# Fitting an antibody to a bacterial DUF6883 protein

The surface this antibody comes to cover spans strands, loops and a helical stretch of a bacterial DUF6883 domain-containing protein. It mixes acidic, basic and hydrophobic side chains.

Target sequence: MKLPKDAVISQDKLLRYLLLPREENDKARFLALAGYTLANWEVLEYDLRQLIAKREVSGVEASPFGTKYEVRGSLTGPNGKVLHVVTVWIKLEATGETRFVTLFPDREVAR

Starting antibody variable domains: VH: QITLKESGPTLVKPTQTLTLTCTFSGFSLSTTHVAVSWIRQPPGKALEWLASIASRDKKFYNPSLKSRLTVTKDTSKNQVVLTMTNMDPVDTATYYCARVGFIGFEYWGQGTLVTVSS VL: DIQMTQSPSSLSTSVGDRVTITCRASQDIEDYIAWYQQKPGKAPKLLIYDLDELQSGVASRFSGSGSGTDFTFTISSLQPEDVATYFCQQQYRSTVTFGQGTKLEIK

A model of the two together, with the target as the first chain:
């Protein structure tokens, strides 16, 4: 199964969460390895949409708040480097809307 | 306009089974996007989640209490029912039902205090 | 199971002061945190969800921030009606856990 093409990727998730440098849980440093930055944030949004358009759901976990879906795949960033990621999305129980939650390195591949 | 109300016994003896009912108004359980949870709060203590029932009758239980809990829904009566077996004085608490919102519980019942005592 | 540890357990301060309450998760909860207000004898009221989103009808003096395991709830200028107990809650895993609460009073 694939996630819907109209899944929401919040601009705040991109600008304030994924691409904002942090001391701990620094996703921005990880994404910067492939050249994703605050300045080119639209590229990350596009690449996440391409990922869910091309890849099927690789994991499902139900919760009281909605169903979480994992989609595993590769991001080829602006500098040509490939990141292997697990992306997490939730279909909300209250609204039925599917939204981007987070991403992290895919340990199964990133050896 | 959306309300939830807990009903059931307020005094239960140790070892007895507690049955609580949550009755809703302002929305219908027949819609596919409604989920309801049971949460308790011992006097002066933290909230403890007990169980949830979601669309397509999906059920979630607090792992530490799972063997004692059953949650069901009756869409014809617009009700959700919690059953908790083998009650003990440490289970004395206010029991709430709550409707699941985006990443939280948007609507709560007023709560019902259940005292477990000999 | 994910533990949520709040601090301080109680706080007494003055009207107009900035209030800060922190919550630490025992594991990374990917910023899926909510904050509740509970007045004596009443059910909790949801204030903030999804880290920093205000629930409809909630005053703009309330805010949330943080990442990973460390989260902060702030009241920018304390009002008399803000006397209550405040709770954090994680929703990232399939279980639900709450912080133990912070009792807020006015001097």
């Amino acid at each position: 199964m694939k996630l819907p093409k109209d899944a929401v990727i919040s601009q705040d998730k991109l600008l304030r969460y994924l691409l904002l440098p942090r001391e701990e849980n620094d996703k921005a440093r990880f994404l910067a390895l492939a050249g994703y930055t605050l300045a080119n944030w639209e590229v990350l949004e596009y690449d996440l949409r391409q990922l869910i358009a091309k890849r099927e759901v690789s994991g499902v976990e139900a919760s009281p708040f909605g169903t979480k879906y994992e989609v595993r795949g590769s991001l080829t960033g602006p500098n040509g480097k490939v990141l292997h990621v697990v992306t997490v999305w939730i279909k909300l129980e209250a609204t039925g809307e599917t939204r981007f939650v987070t991403l992290f390195p895919d340990r199964e591949v990133a050896r | 306009q959306i309300t939830l109300k807990e009903s059931g016994p307020t005094l239960v003896k140790p070892t007895q089974t507690l049955t609580l009912t949550c009755t809703f108004s302002g929305f219908s359980l027949s819609t596919t996007h409604v989920a309801v949870s049971w949460i308790r709060q011992p006097p002066g203590k933290a909230l403890e989640w007990l169980a949830s029932i979601a669309s397509r009758d999906k059920k979630f239980y607090n792992p530490s209490l799972k063997s004692r809990l059953t949650v069901t829904k009756d869409t014809s009566k617009n009700q959700v029912v919690l059953t908790m077996t083998n009650m003990d004085p440490v289970d004395t608490a206010t029991y709430y039902c709550a409707r699941v919102g985006f990443i939280g519980f948007e609507y709560w019942g007023q709560g019902t205090l259940v005292t477990v005592s000999s | 199971d994910i533990q949520m540890t709040q601090s301080p357990s109680s706080l007494s301060t003055s009207v107009g002061d900035r209030v800060t309450i922190t919550c630490r998760a025992s594991q990374d909860i990917e910023d899926y945190i909510a904050w509740y207000q509970q007045k004596p004898g009443k059910a909790p009221k949801l204030l903030i969800y999804d880290l920093d989103e205000l629930q409809s009808g909630v005053a703009s003096r309330f805010s949330g921030s943080g990442s990973g395991t460390d989260f902060t709830f702030t009241i920018s200028s304390l009002q008399p009606e803000d006397v209550a107990t405040y709770f954090c809650q994680q929703q990232y895993r399939s279980t639900v856990t709450f912080g133990q609460g912070t009792k807020l009073e006015i001097k």

A structure prediction model's assessment of the interface is the basis for judging each mutation, so structures and outcomes alike are computed, not measured.

Numbering is sequential along each chain and follows no antibody scheme. Antibody residues are labelled heavy-chain or light-chain; all others belong to the target. Each round mutates the running best, initially the starting design.

## Round 1: Arginine in place of heavy-chain Phe60, aspartate in place of light-chain Glu30

Problem: Does this variant lose or gain predicted affinity relative to the running best?

Solution: It loses predicted affinity and is dropped. The mutations lie in the binding loops CDR-H2 and CDR-L1. Neither the starting design nor the variant is placed reliably on the target, so contacts cannot explain the loss.

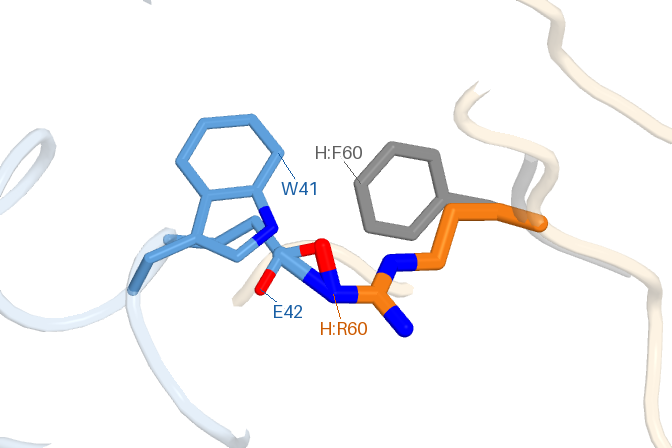
Arginine (new, orange) in place of heavy-chain Phe60 (old, gray), with target Trp41 and Glu42 (blue) and the old binder overlaid on the new pose. Throughout, dashed lines are the polar contacts of just the one model drawn; only those that persist from model to model count as bonds in the text.

## Round 2: Glutamate in place of heavy-chain Phe102

Problem: Keep or toss, binding-wise?

Solution: Keep; predicted binding improves. The previously uncertain antibody now takes a definite position, with this CDR-H3 glutamate resting against target Leu92 and forming a salt bridge with Arg99. That charge pair probably anchors the loop, outweighing repulsion from nearby Glu97.

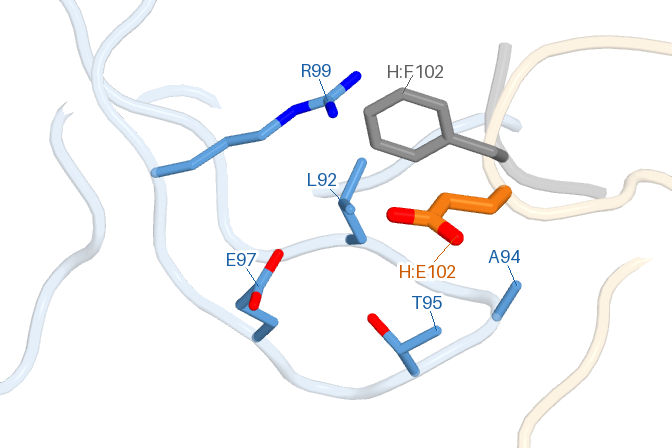
Glutamate in place of heavy-chain Phe102, with target Leu92, Glu97 and Arg99.

## Round 3: Glutamate in place of light-chain Asp52

Problem: The budget covers only variants predicted to improve binding. Does this one qualify?

Solution: It doesn't; predicted binding goes down. The CDR-L2 aspartate pairs with target Arg16, whereas the longer glutamate only grazes that helix. The antibody shifts, and light-chain Glu30 leaves Lys27 and Thr102 to approach the like-charged Glu70. Preserving charge does not guarantee preserving geometry.

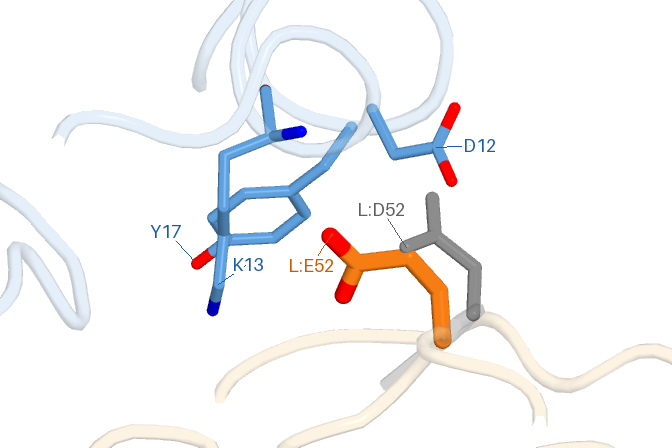
Glutamate in place of light-chain Asp52, with target Asp12, Lys13 and Tyr17, the old binder overlaid on the new pose.

## Round 4: Asparagine in place of heavy-chain Ala54, glutamine in place of heavy-chain Phe60

Problem: Is affinity expected to rise or fall?

Solution: Expected affinity falls sharply, and the pair is discarded. In CDR-H2, the alanine lies against target Glu93 and the phenylalanine covers Ala62, Ser63 and Pro64. With polar amides at both positions, no dependable complex emerges. Lost nonpolar contact is a plausible cause, but either mutation could be responsible.

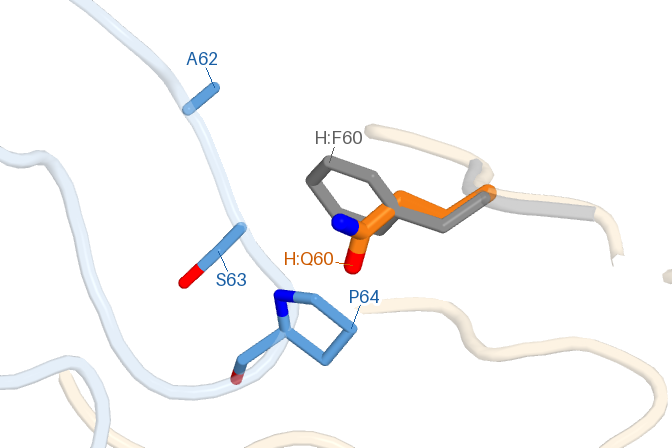
Glutamine in place of heavy-chain Phe60, overlaid on the earlier pose, with target Ala62, Ser63 and Pro64.

## Round 5: Tyrosine in place of heavy-chain His33, isoleucine in place of light-chain Tyr32

Problem: Keep this pair or toss it?

Solution: Keep; modelled binding improves. The new CDR-H1 tyrosine meets target Ala94, which histidine hardly reaches. The CDR-L1 isoleucine still touches Val101 but gives up hydrogen bonds to its backbone and to Lys13. The antibody shifts, bringing heavy-chain Ile103 against Ile90 and Leu92, while light-chain Glu30 switches its salt bridge from Lys27 to Lys68. Better hydrophobic fit may explain the gain, though neither mutation can be credited alone.

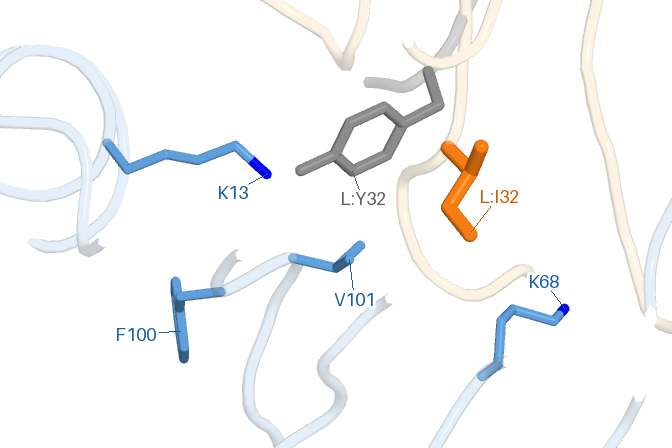
Isoleucine in place of light-chain Tyr32, with target Lys13, Lys68 and Val101.

## Round 6: Alanine in place of heavy-chain Glu102, tryptophan in place of light-chain Tyr92

Problem: Does this pair qualify for a budget reserved for improvements?

Solution: It doesn't; predicted binding drops steeply. Alanine forfeits the Arg99 salt bridge and most contact with Leu92. The CDR-L3 tryptophan reaches Val88, Thr102 and Phe104, where tyrosine only skims Lys68. The missing bridge is a likely cause, but the bulky tryptophan could also displace the antibody.

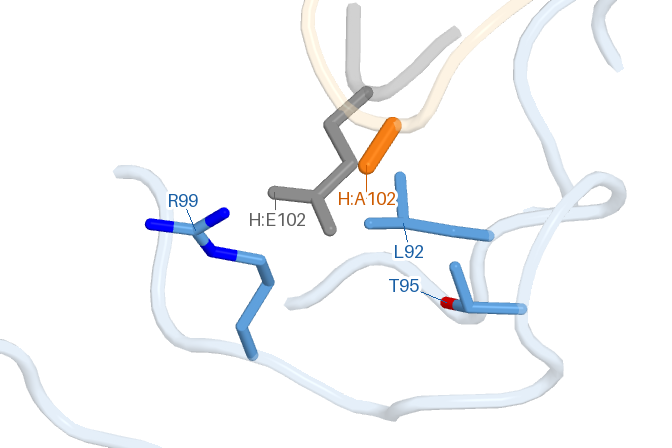
Alanine in place of heavy-chain Glu102, with target Leu92, Thr95 and Arg99.

## Round 7: Glutamine in place of heavy-chain Lys58

Problem: Does the variant gain or lose computed affinity?

Solution: It loses a great deal of computed affinity, so lysine stays. This CDR-H2 lysine forms a salt bridge with target Glu93, while neutral glutamine merely brushes Ala62. Heavy-chain Tyr33 and heavy-chain Ala54 also lose their contacts, suggesting that the charge helps seat its neighbours.

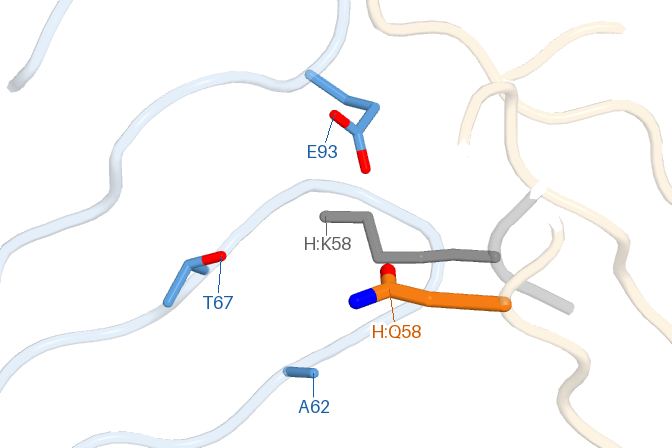
Glutamine in place of heavy-chain Lys58, with target Ala62 and Glu93.

## Round 8: Phenylalanine in place of light-chain Ile32

Problem: As far as binding goes, keep or toss?

Solution: Toss; predicted binding worsens greatly. Isoleucine sits against target Val101, but with phenylalanine the antibody's placement becomes uncertain. Both are hydrophobic, so shape probably matters: a rigid ring may not fit the arrangement adopted in round 5.

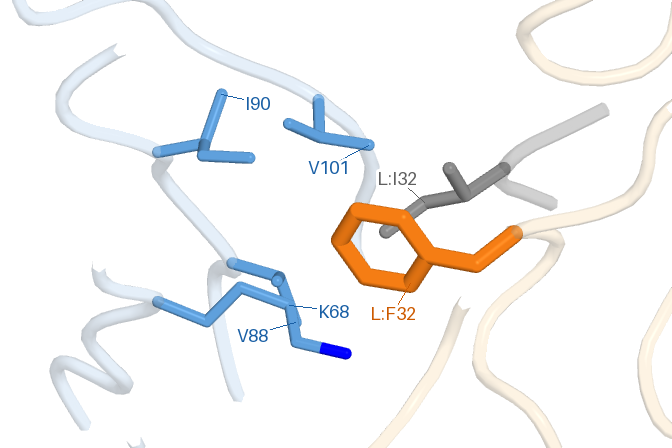
Phenylalanine in place of light-chain Ile32, with target Val88, Ile90 and Val101.

## Round 9: Phenylalanine in place of light-chain Asp52

Problem: Only predicted gains get funded. Does this mutation qualify?

Solution: It qualifies; predicted binding goes up, and phenylalanine is carried forward. By now the aspartate has no salt bridge and scarcely reaches the helix. The ring lies across target Asp12, Lys13, Arg16 and Tyr17. Charged residues also offer hydrocarbon surface, and covering it alongside Tyr17 probably supplies the gain.

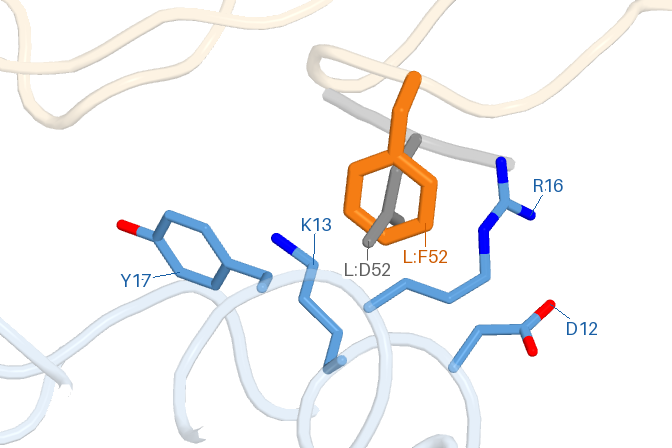
Phenylalanine in place of light-chain Asp52, with target Asp12, Lys13, Arg16 and Tyr17.

## Round 10: Tyrosine in place of light-chain Gln91

Problem: Is modelled affinity lost or gained against the running best?

Solution: Modelled affinity is lost, and glutamine stays. Both CDR-L3 side chains contact target Phe65. The variant adds a hydrogen bond to Lys68 elsewhere, and light-chain Glu30 trades Val88 for Phe104. These contacts do not clearly explain the decline.

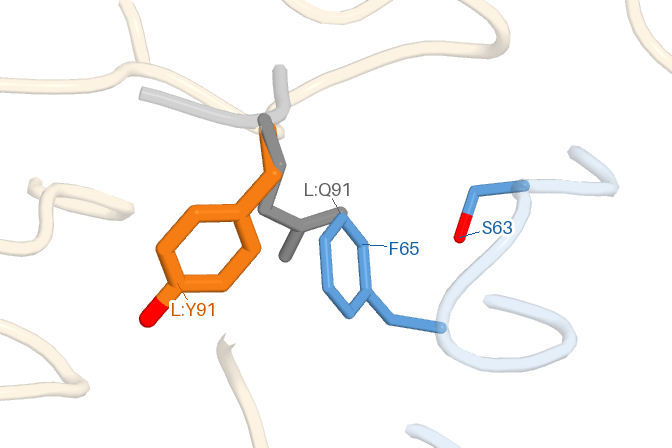
Tyrosine in place of light-chain Gln91, with target Ser63 and Phe65.

## Round 11: Arginine in place of heavy-chain Phe60

Problem: Tried on its own, is this one to keep or toss?

Solution: Toss; computed binding is far worse. Arginine gains a salt bridge with target Glu93 and a hydrogen bond to the Ser63 backbone, but loses the ring's contact with Pro64. Heavy-chain Ser52 also leaves Pro64, and heavy-chain Ser55 loses its hydrogen bonds to Glu93. The new polar contacts apparently cost more than they return.

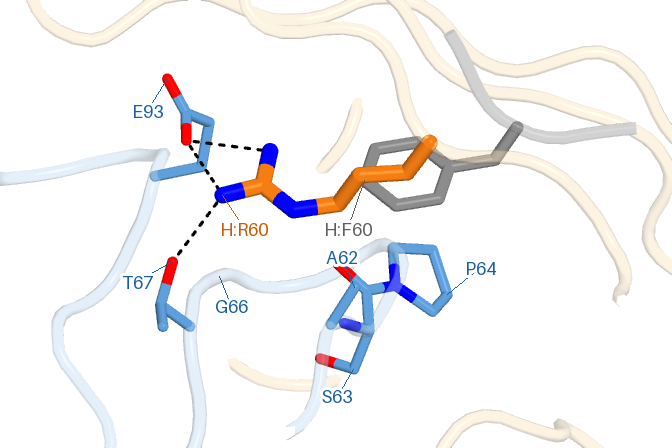
Arginine in place of heavy-chain Phe60, with target Ser63, Pro64 and Glu93.

## Round 12: Tyrosine in place of light-chain Phe52

Problem: With funds only for improvements, does this make the cut?

Solution: It doesn't; predicted binding declines. Tyrosine covers the same helix residues as phenylalanine and adds a hydrogen bond to the Lys13 backbone. The contacts leave the loss unexplained, although stripping water from the hydroxyl may cost more than that bond repays.

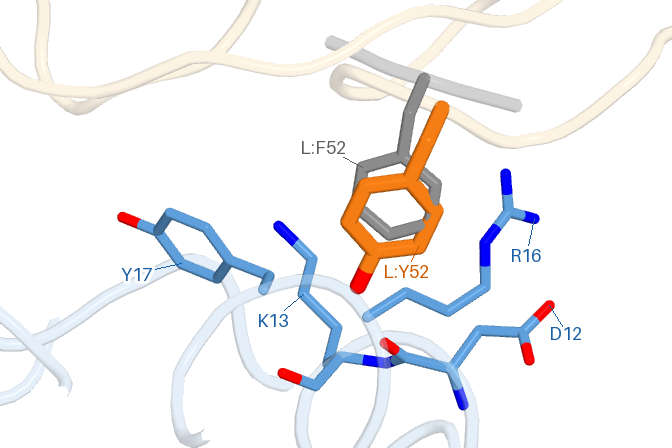
Tyrosine in place of light-chain Phe52, with target Lys13, Arg16 and Tyr17.

## Round 13: Tryptophans in place of heavy-chain Val100 and heavy-chain Gly101

Problem: Does predicted affinity fall or rise?

Solution: Predicted affinity falls a long way, and both mutations are dropped. In CDR-H3, valine contacts target Phe65, while glycine sits just within reach of Phe65 and Ala94. The variant finds no convincing position, probably because there is too little room for two large rings.

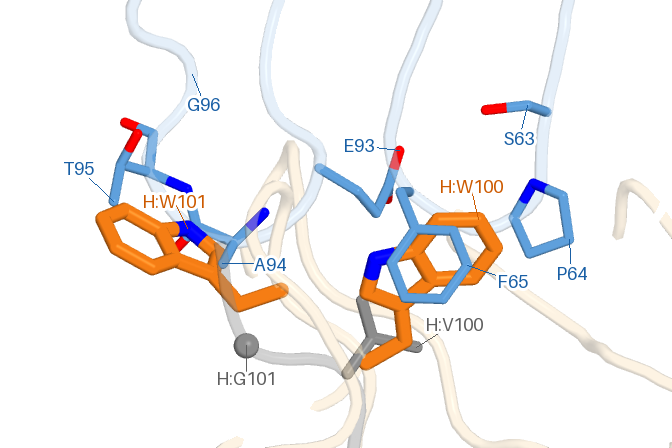
Tryptophans in place of heavy-chain Val100 and heavy-chain Gly101, overlaid on the earlier pose, with target Phe65 and Ala94.

## Round 14: Asparagine in place of heavy-chain Ala35

Problem: Should this mutation be kept or tossed?

Solution: Toss it; modelled binding worsens. The CDR-H1 alanine rests against target Glu93, whereas asparagine hydrogen-bonds to the Pro64 backbone. Light-chain Asp50 loses its salt bridge with Arg99, so the larger side chain may disturb the wider fit.

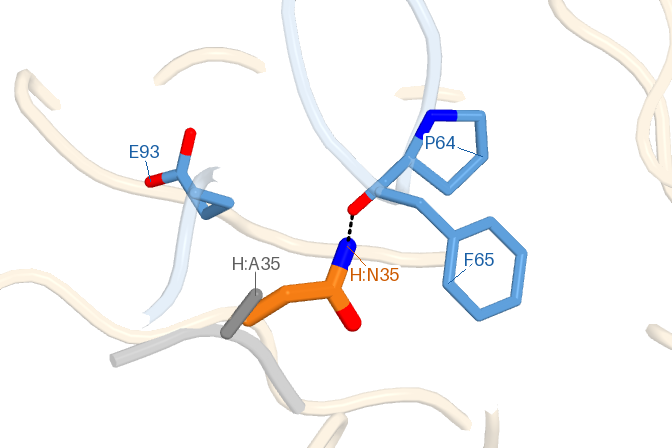
Asparagine in place of heavy-chain Ala35, with target Pro64, Phe65 and Glu93.

## Round 15: Asparagine in place of light-chain Gln91

Problem: Does this qualify if the budget demands a predicted gain?

Solution: It doesn't; predicted binding is roughly flat. The shorter amide retains contact with target Phe65, and its backbone hydrogen-bonds to Lys68. Light-chain Arg93 loses its salt bridge with Glu61, which may cancel the benefit.

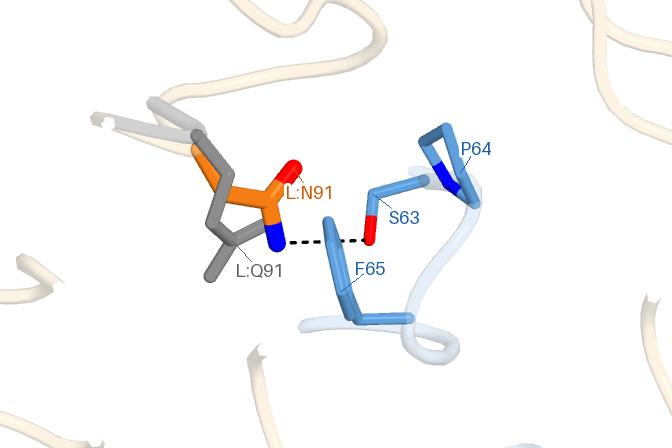
Asparagine in place of light-chain Gln91, with target Ser63, Pro64 and Phe65.

## Round 16: Leucine in place of heavy-chain Ile103

Problem: Does this variant lose or gain computed affinity?

Solution: It gains computed affinity and becomes the running best. Both CDR-H3 isomers contact target Leu92. With leucine, heavy-chain Glu102 reaches Thr95 and the backbone of light-chain Gln91 hydrogen-bonds to Lys68, although light-chain Val96 slips off Phe65. Moving the branch point seemingly helps other residues settle.

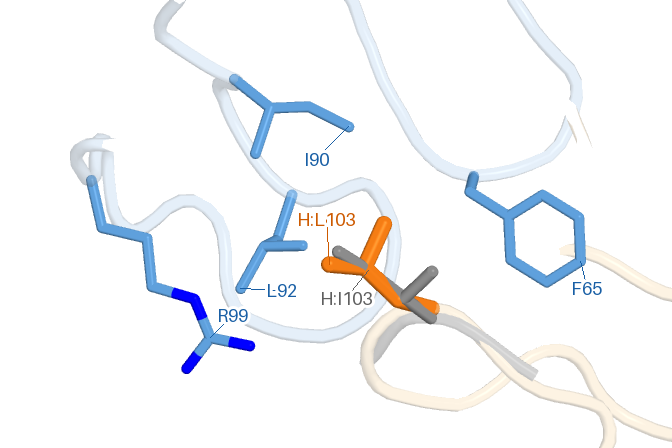
Leucine in place of heavy-chain Ile103, with target Phe65, Ile90 and Leu92.

## Round 17: Isoleucine in place of light-chain Val96

Problem: Binding-wise, keep or toss?

Solution: Either; predicted binding is about the same, and valine stays. The CDR-L3 isoleucine meets target Pro64 and Phe65, which valine only grazes, and heavy-chain Leu103 also reaches Phe65. The extra contact brings no evident benefit.

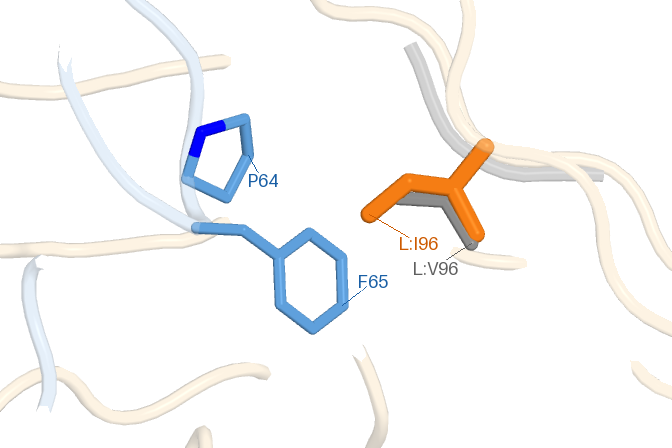
Isoleucine in place of light-chain Val96, with target Pro64 and Phe65.

## Round 18: Valine in place of light-chain Tyr92

Problem: Does this variant qualify for an improvements-only budget?

Solution: It doesn't; expected binding is essentially level. Neither side chain engages the target much. Nearby, light-chain Arg93 loses its salt bridge with Glu61 while the CDR-L3 backbone gains hydrogen bonds to that residue, plausibly an even trade.

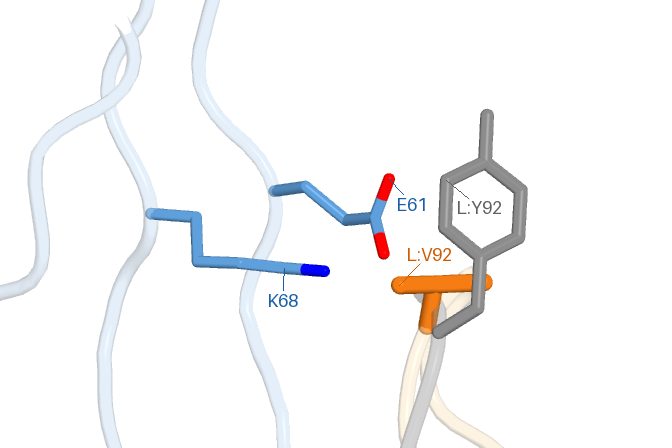
Valine in place of light-chain Tyr92, with target Glu61 and Lys68.

## What this target wants from a binder

The overall best comes from round 16 and is predicted to bind far better than the start. It carries Tyr33, Glu102 and Leu103 as heavy-chain mutations, and Ile32 and Phe52 as light-chain mutations.

Final sequence: VH: QITLKESGPTLVKPTQTLTLTCTFSGFSLSTTYVAVSWIRQPPGKALEWLASIASRDKKFYNPSLKSRLTVTKDTSKNQVVLTMTNMDPVDTATYYCARVGELGFEYWGQGTLVTVSS VL: DIQMTQSPSSLSTSVGDRVTITCRASQDIEDIIAWYQQKPGKAPKLLIYDLFELQSGVASRFSGSGSGTDFTFTISSLQPEDVATYFCQQQYRSTVTFGQGTKLEIK

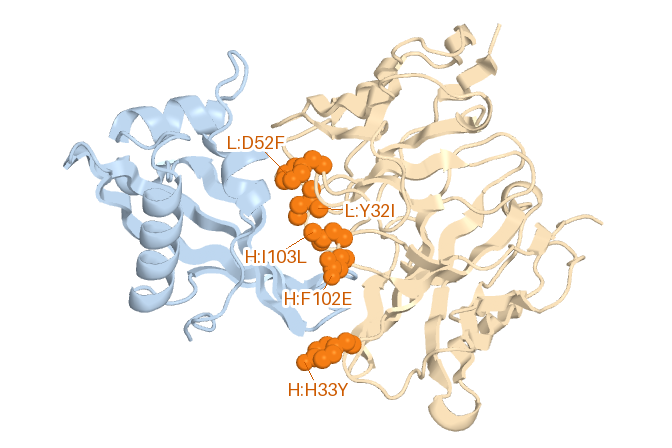
The final complex, with the target pale blue, the antibody pale orange and side chains that differ from the start as orange spheres.

The predictions favor well-placed charges: an acid at heavy-chain position 102 facing target Arg99, and lysine at heavy-chain position 58. That lysine pairs with Glu93 when tested, although the bridge is not among the final contacts.

They also favor nonpolar side chains of particular shapes: phenylalanine at heavy-chain position 60 over Pro64, phenylalanine at light-chain position 52 against the helix, isoleucine at light-chain position 32 on Val101, and leucine at heavy-chain position 103 on Leu92. Heavy-chain Tyr33 covers Ala94 through Gly96, but is never tested alone. Light-chain positions 92 and 96 tolerate valine and isoleucine, respectively.

The predictions disfavor extra bulk around target Pro64 and Phe65, whether at heavy-chain position 35, heavy-chain positions 100 and 101 together, or light-chain position 91. They likewise argue against phenylalanine at light-chain position 32, and against making either favored phenylalanine more polar, even when that adds a hydrogen bond or salt bridge.